Mutating a minibinder against a GNAT family acetyltransferase

The starting design was a 74-residue helical minibinder, modelled with its second and fourth helices against the strands and adjoining loops of a GNAT family N-acetyltransferase from Thermoprotei. Every structure and binding effect here was a computer prediction, and none was measured.

Target: MTEVVRRGSVYYVRFSDGSKAYLAFEIEGNVMKLLETYTPPRYRGKGYAKLLVERAIRDAKAQGLKVYPVCSYAVYYFIKNPSERDVLVSPLPGMSDEELEKLFKERIKEERQRKA

Starting design: MSDREKALEIFEKIVSKYQSGKISQDEAVDALNALIREFPSKEIIKELLEKLEKLGLKYVVRAIKYFVEAEFGQ

Backbone model:
Amino acid sequence: MTEVVRRGSVYYVRFSDGSKAYLAFEIEGNVMKLLETYTPPRYRGKGYAKLLVERAIRDAKAQGLKVYPVCSYAVYYFIKNPSERDVLVSPLPGMSDEELEKLFKERIKEERQRKA
Amino acid sequence: MSDREKALEIFEKIVSKYQSGKISQDEAVDALNALIREFPSKEIIKELLEKLEKLGLKYVVRAIKYFVEAEFGQ
């Protein structure tokens, strides 16, 4: 249940009811872009998005890739884990906490508009 | 009723609930993914995606495509 699987352009966790949480990604040149997360509503707040992002970061490091967080959760992850920021594509590692918080809010806004 | 007709009937109910505000977009994705698990025909999935695209539900289309990729391998 908690095993993260990579398949094609997604990392996912499969739940016993057949539903999935996922993180969509794309590799472009030397950059892994973390595009979108989805967790079924009944499984939210249980850390599945964190597991998905952590697996993607491990894979990016193993492949010598930089990471670009597109989805708001991925930005939030790096706000909460400053020691991981060195994996981020420039100029993000040099951004202040305040700049990252602004970026996070912008991504939330974009996601609400896209989701509305 | 054929499987296609059954799937389309359920699909229309889900979309109607979403468009009237009775369920959220992520609840619609969850329900549509469950529909696809129930009727896992390539032809039905393709038709559902085409209908969603025509309705302009781009996030829902992307979410369904990622689910299908995870579930069926492509």
């Amino acid at each position: 249940m908690t095993e993260v699987v990579r398949r094609g352009s997604v990392y996912y966790v499969r739940f016993s009811d057949g539903s999935k949480a996922y993180l969509a990604f794309e590799i472009e040149g030397n950059v892994m872009k973390l595009l979108e997360t989805y967790t079924p509503p009944r499984y939210r707040g249980k850390g599945y998005a964190k597991l998905l992002v952590e697996r993607a970061i491990r894979d990016a490091k193993a492949q010598g890739l930089k990471v670009y967080p597109v989805c708001s959760y991925a930005v939030y992850y790096f706000i909460k884990n400053p020691s991981e920021r060195d994996v981020l594509v420039s100029p993000l590692p040099g951004m202040s906490d305040e700049e990252l918080e602004k970026l996070f809010k912008e991504r939330i806004k974009e996601e609400r508009q896209r989701k509305a | 009723m054929s499987d296609r007709e059954k799937a389309l009937e359920i699909f229309e109910k889900i979309v109607s609930k979403y468009q009237s505000g009775k369920i959220s977009q992520d609840e619609a994705v969850d329900a549509l993914n469950a529909l696809i698990r129930e009727f896992p025909s390539k032809e039905i999935i393709k038709e559902l995606l085409e209908k969603l695209e025509k309705l302009g539900l781009k996030y829902v289309v992307r979410a369904i495509k990622y689910f299908v990729e995870a579930e069926f391998g492509q």

From helix 2, the binder's D26, V29 and D30 gathered around target Y38, with the two aspartates reaching nearby basic residues. From helix 4, the binder's Y66, F67 and A70 lay on the strands, flanked by polar contacts from R62, E69 and E71. Each mutant was built from the running best, initially this design, and compared with it.

The binder was first altered by E27Y and Y66F. Its predicted grip was thereby greatly loosened. E27, on helix 2, had only grazed target P41, while Y66 had rested on target V10, Y22 and A24. The mutant replaced an acid with a bulky ring and removed the hydroxyl of Y66. It found no reliable placement, and neither mutation could be blamed individually.

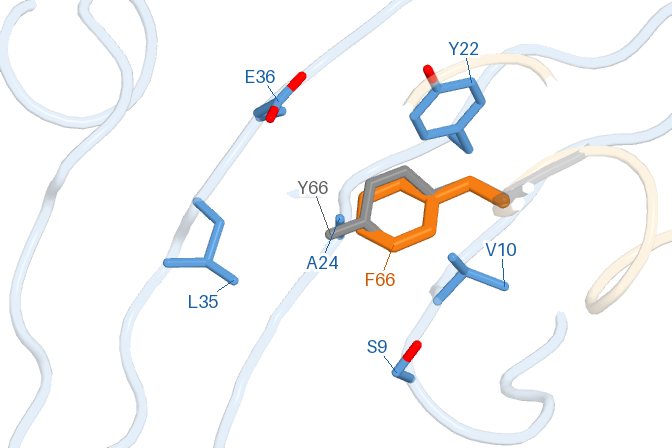
Y66F near target V10, Y22 and A24, with the mutant overlaid on the earlier pose, the old side chain gray, the new one orange and target residues blue. These views use one predicted model apiece and draw its polar contacts as dashes; some don't hold up in repeat predictions, and the text doesn't count them.

Consider Y59S with Y66M, which tended to worsen predicted binding. On helix 4, Y59 had leaned against target K115, but serine made no lasting contact. The binder adopted a different pose, with M66 against target Y76, I79, E101 and F104. Losing two aromatic rings may have left too little to hold it on the original site.

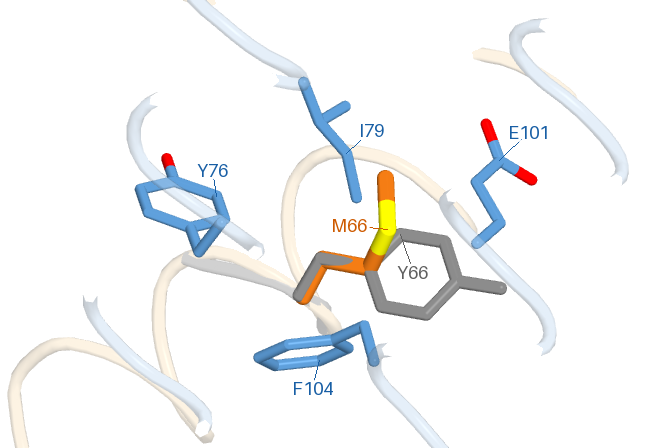
Y66M near target Y76, I79, E101 and F104, with the earlier binder overlaid on the mutant's pose.

The sequence containing E71A was predicted to bind the target far more loosely. E71, late in helix 4, had formed a salt bridge with target K20. Alanine has neither the charge nor the reach for that, and the model could no longer place the binder with confidence. Since this mutation came alone, it suggested that the charge pair helped secure the helix.

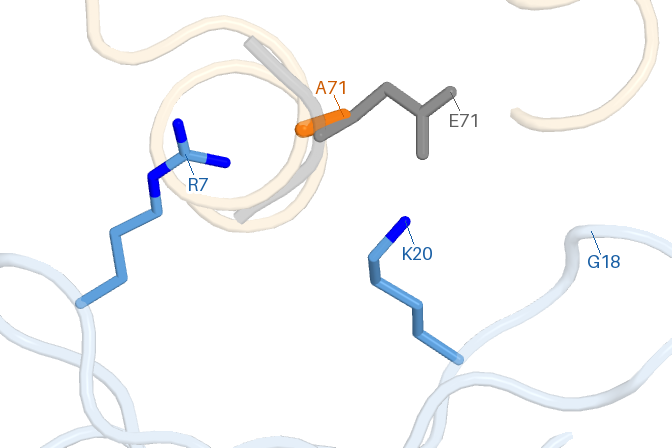
E71A near target R7, G18 and K20, with the mutant overlaid on the earlier pose.

In the D26S and F72Y mutant, the computed bond with the target was much weaker than in the running best. D26 had sat against target Y38, sharing a hydrogen bond with it through backbone, and had formed salt bridges with target R44 and K115. F72, on helix 4, had merely brushed target R7. No dependable pose emerged. Losing the acid was the likelier cause, though the added hydroxyl at 72 could not be cleared.

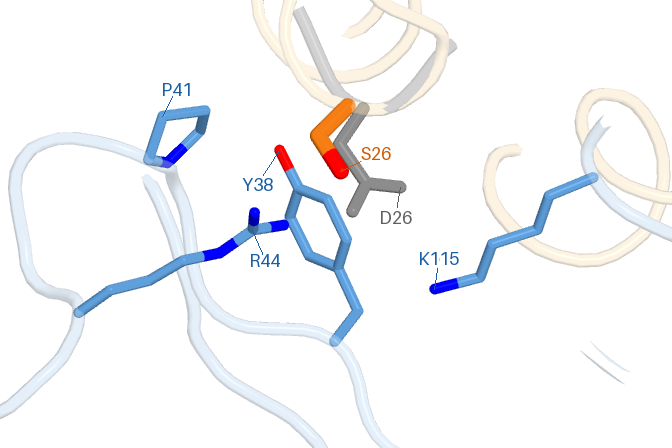
D26S near target Y38, R44 and K115, with the mutant overlaid on the earlier pose.

The binder was next altered by Y59G. Its modelled grip was thereby sharply loosened. Glycine removed the ring that had lain against target K115, and the docking became uncertain. A tyrosine can cover the hydrocarbon stem of a lysine, whereas glycine offers no such surface and tends to destabilize helices. Either effect could have contributed.

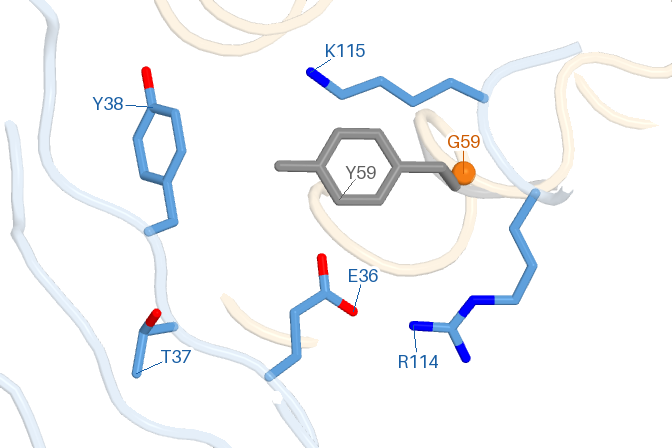
Y59G near target E36, Y38, R114 and K115.

Consider Y18L with Y66W, which was predicted to worsen binding severely. Y18, on helix 1, had only skimmed target K115, and Y66 had covered target V10, Y22 and A24. The mutant had no convincing pose. Tryptophan may have been too large for that patch, but leucine at 18 might also have disturbed the binder's own packing.

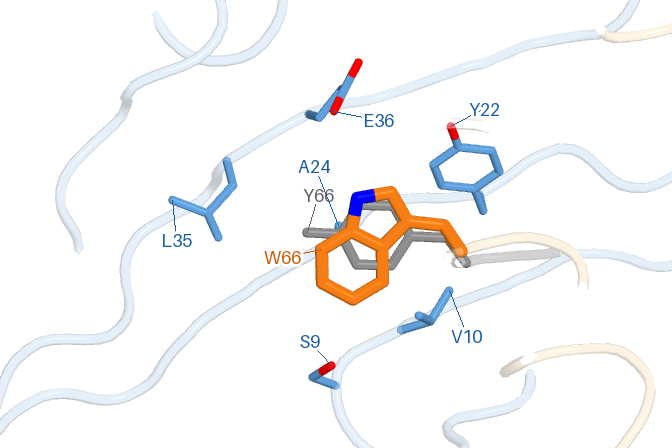
Y66W near target V10, Y22, A24 and L35.

The sequence containing A63K bound the target more loosely in the prediction. A63, on helix 4, had been just within reach of target Y22. Lysine lay along target E36 and Y38, formed a salt bridge with E36, and made backbone-mediated hydrogen bonds with target Y22 and T37. The binder's Y66 also gained contact with E36. These gains did not explain the decline, although partly burying a charge may have cost more than they repaid.

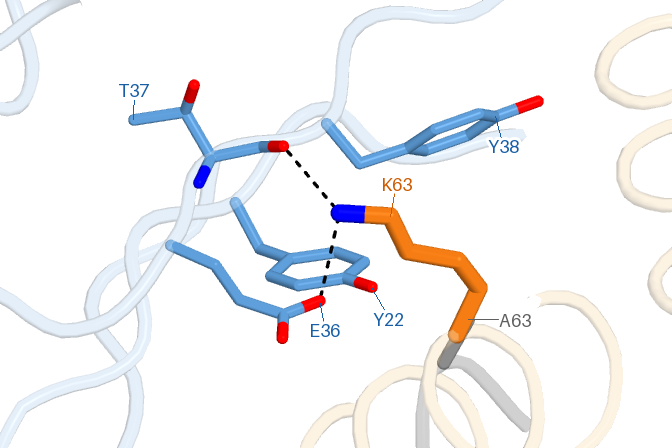
A63K near target Y22, E36, T37 and Y38.

In the D26H mutant, the predicted bond was far weaker than in the running best. Histidine put a larger, mostly neutral ring where aspartate had nestled against target Y38 and paired with target R44 and K115. The binder lost any well-defined position. With no second mutation involved, this supported the idea that this basic corner preferred a compact acid.

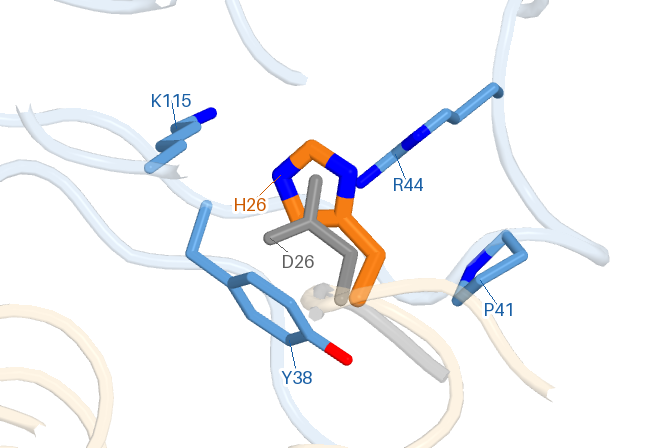
D26H near target Y38, R44 and K115, with the mutant overlaid on the earlier pose.

The binder was then altered by I36V. Its predicted grip was thereby tightened, and this mutant became the running best. Neither isoleucine nor valine at this helix 2 position kept steady contact with the target, so contacts did not account for the gain. Trimming one carbon may have subtly changed how the binder's helices settled together.

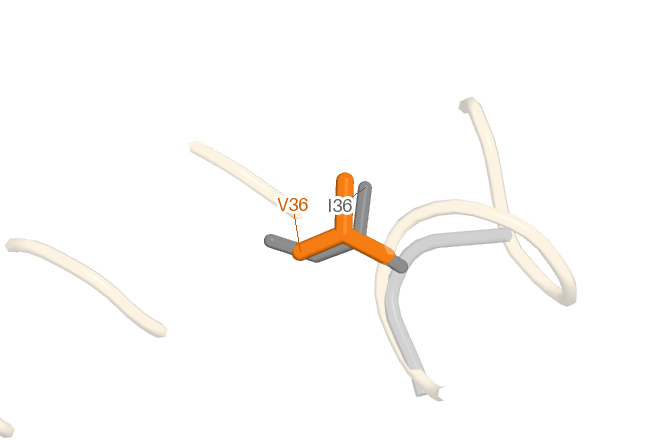
I36V on the binder, with no target residue close enough to be drawn.

Consider D26E with F72M, which greatly worsened computed binding. In the running best, D26 still engaged target Y38 and R44, and F72 still lay at the fringe of target R7. The mutant could not be docked reliably. Glutamate kept the charge but lengthened the side chain, so exact reach may have mattered, though losing the ring at 72 was another possible cause.

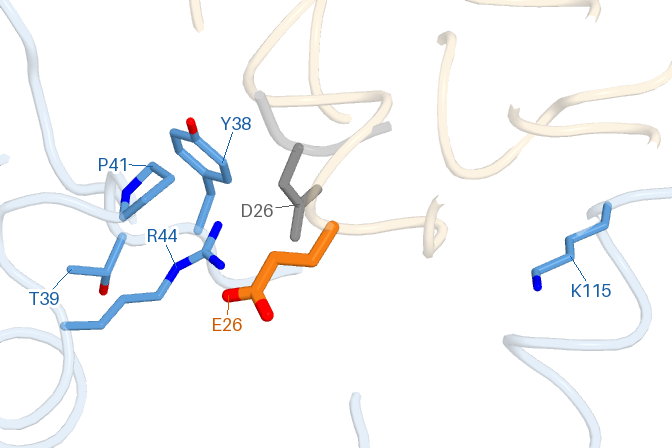
D26E near target Y38, P41, R44 and K115.

The sequence containing Y18R and Y66F was expected to bind much more loosely. R18 came faintly into contact with target K115, where Y18 now had no stable partner, and F66 kept the packing on target V10, Y22 and A24. The binder's D26 regained its salt bridge to target K115 and its E69 shifted from target G8 to V10, while its R62 stopped packing against target E36. Such modest changes hardly explained so large a drop. The missing hydroxyl or the new positive charge near a lysine could have been responsible.

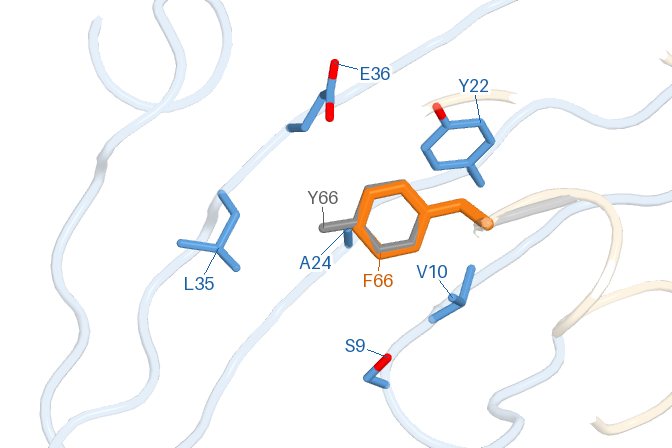
Y66F near target V10, Y22, A24 and E36.

In the R37Q and G73E mutant, the modelled bond was far weaker than in the running best. R37, on helix 2, had hydrogen-bonded to the backbone of target D17 and rested on target G18, despite the like charge of target R14 nearby. G73, in the binder's terminal loop, had scarcely met target R7. No trustworthy pose remained. Glutamine may have been too short to reach the backbone, or the loop may have needed glycine's flexibility.

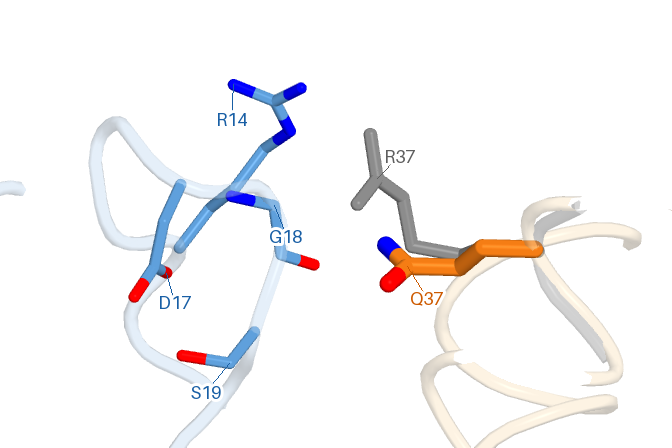
R37Q near target R14, D17 and G18, with the mutant overlaid on the earlier pose.

The binder was altered by A63L and I64V together. Its computed grip was thereby tightened, and both mutations joined I36V in the running best. L63 kept the backbone-mediated hydrogen bond to target Y22 that A63 had by then acquired, and added packing against target Y22, E36 and Y38. Next to it, V64 lightly touched target Y22, which I64 had not steadily reached. The binder's N33 gained a hydrogen bond to that tyrosine, its F67 packed against it, and its E69 against target V10. Leucine plausibly filled the space between the two tyrosines without bringing in a charge, but the credit belonged to the pair.

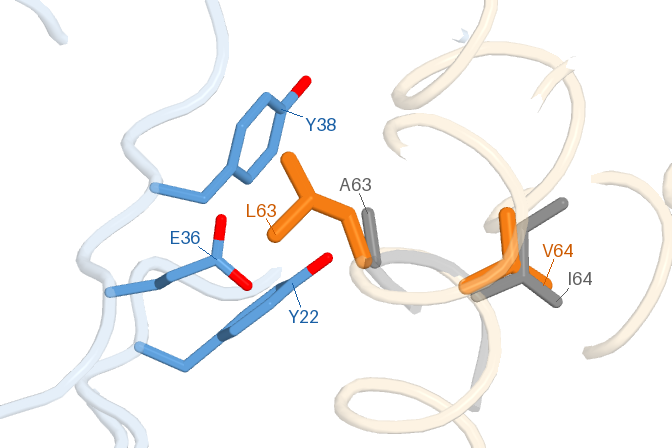
A63L and I64V near target Y22, E36 and Y38.

Consider E69Y, which tended to worsen predicted binding. E69, on helix 4, had hydrogen-bonded to both the side chain and backbone of target S9 while lying against S9 and V10. Tyrosine gave up all of this and rested only on target G8. That small loop seemed better served by a carboxylate accepting hydrogen bonds than by a ring.

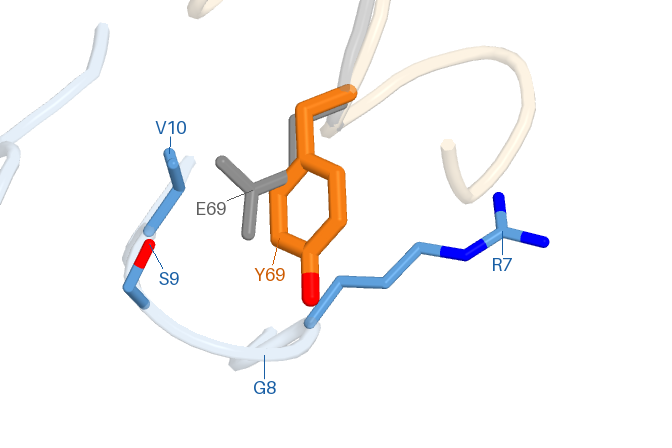
E69Y near target G8, S9 and V10.

The sequence containing Y66L bound the target far more loosely in the model. Leucine left the patch of target V10, Y22 and A24, and the binder changed pose, putting L66 against target Y76, I79, E101, F104 and K105, much as with the earlier methionine. This time the mutation stood alone, suggesting that a hydrophobic side chain was insufficient and that tyrosine's flat ring, perhaps with its hydroxyl, helped specify the site.

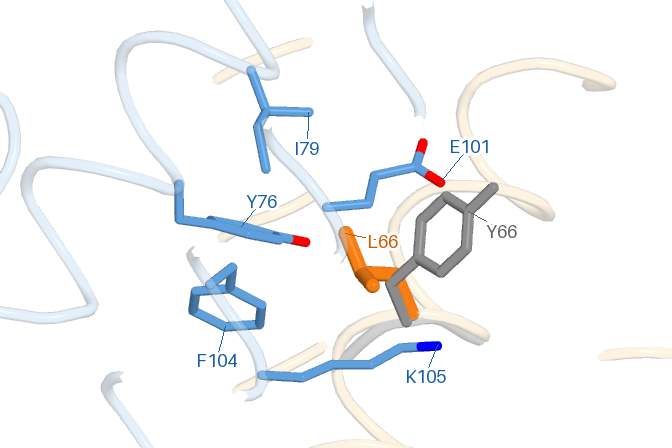
Y66L near target Y76, I79, E101, F104 and K105, with the earlier binder overlaid on the mutant's pose.

In the L63V mutant, the predicted bond was much weaker than in the running best. Valine still touched target Y22 and Y38 but lost the packing on target E36 and the hydrogen bond to Y22. On helix 2, D26 lost its hydrogen bond to target Y38 and its packing against Y38 and R44, gaining contact with target P41. The shorter, beta-branched side chain apparently filled the space less well and unsettled the neighbouring helix too.

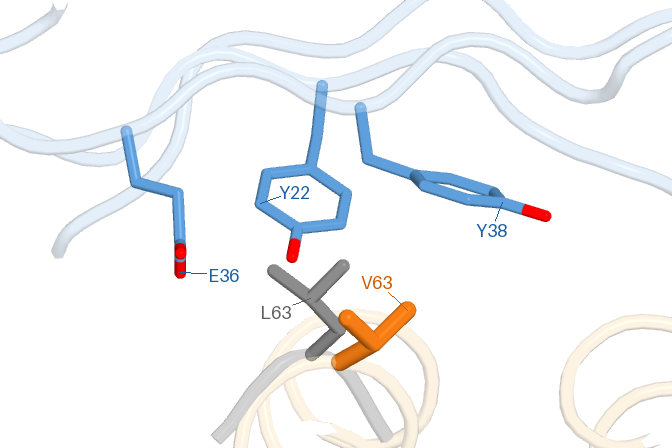
L63V near target Y22, E36 and Y38.

The best design overall carried I36V, A63L and I64V. It had a confidently modelled interface and was predicted to bind far better than the start.

Final design: MSDREKALEIFEKIVSKYQSGKISQDEAVDALNALVREFPSKEIIKELLEKLEKLGLKYVVRLVKYFVEAEFGQ

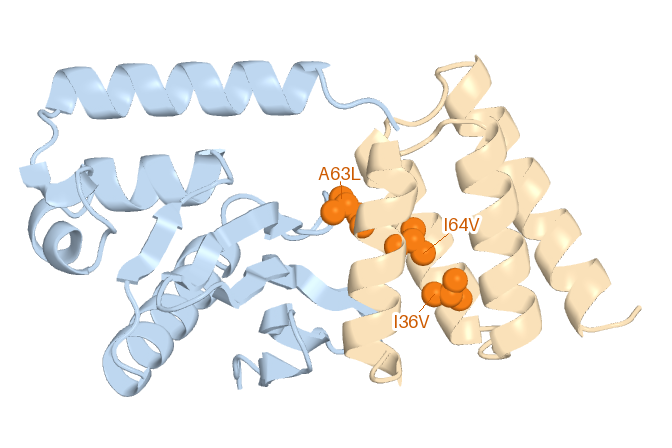
The whole final complex, with the target pale blue, the binder pale orange and side chains that differ from the start shown as orange spheres.

For this target, the predictions favored a hydrophobic centre on binder helix 4: leucine at 63 between target Y22 and Y38, tyrosine at 66 over target V10, Y22 and A24, and tyrosine at 59 against target K115. Around it they favored acids, with aspartate at 26 facing target R44, and glutamates at 69 and 71 facing target S9 and K20. The binder's V29, D30, N33, R37, R62, F67 and A70 completed the interface, though none was tested alone. Valine was favored at 36, away from the target, and at 64 in company with L63.

The predictions argued against lysine or valine at 63, leucine at 66, glycine at 59, a ring at 26 or 69, and removing the acid at 71. Every other replacement at 26, 59 or 66 also fared worse, although each came with a second mutation. Extra contacts alone did not guarantee better predicted binding, which rose only with modest hydrophobic changes that left the surrounding polar residues in place.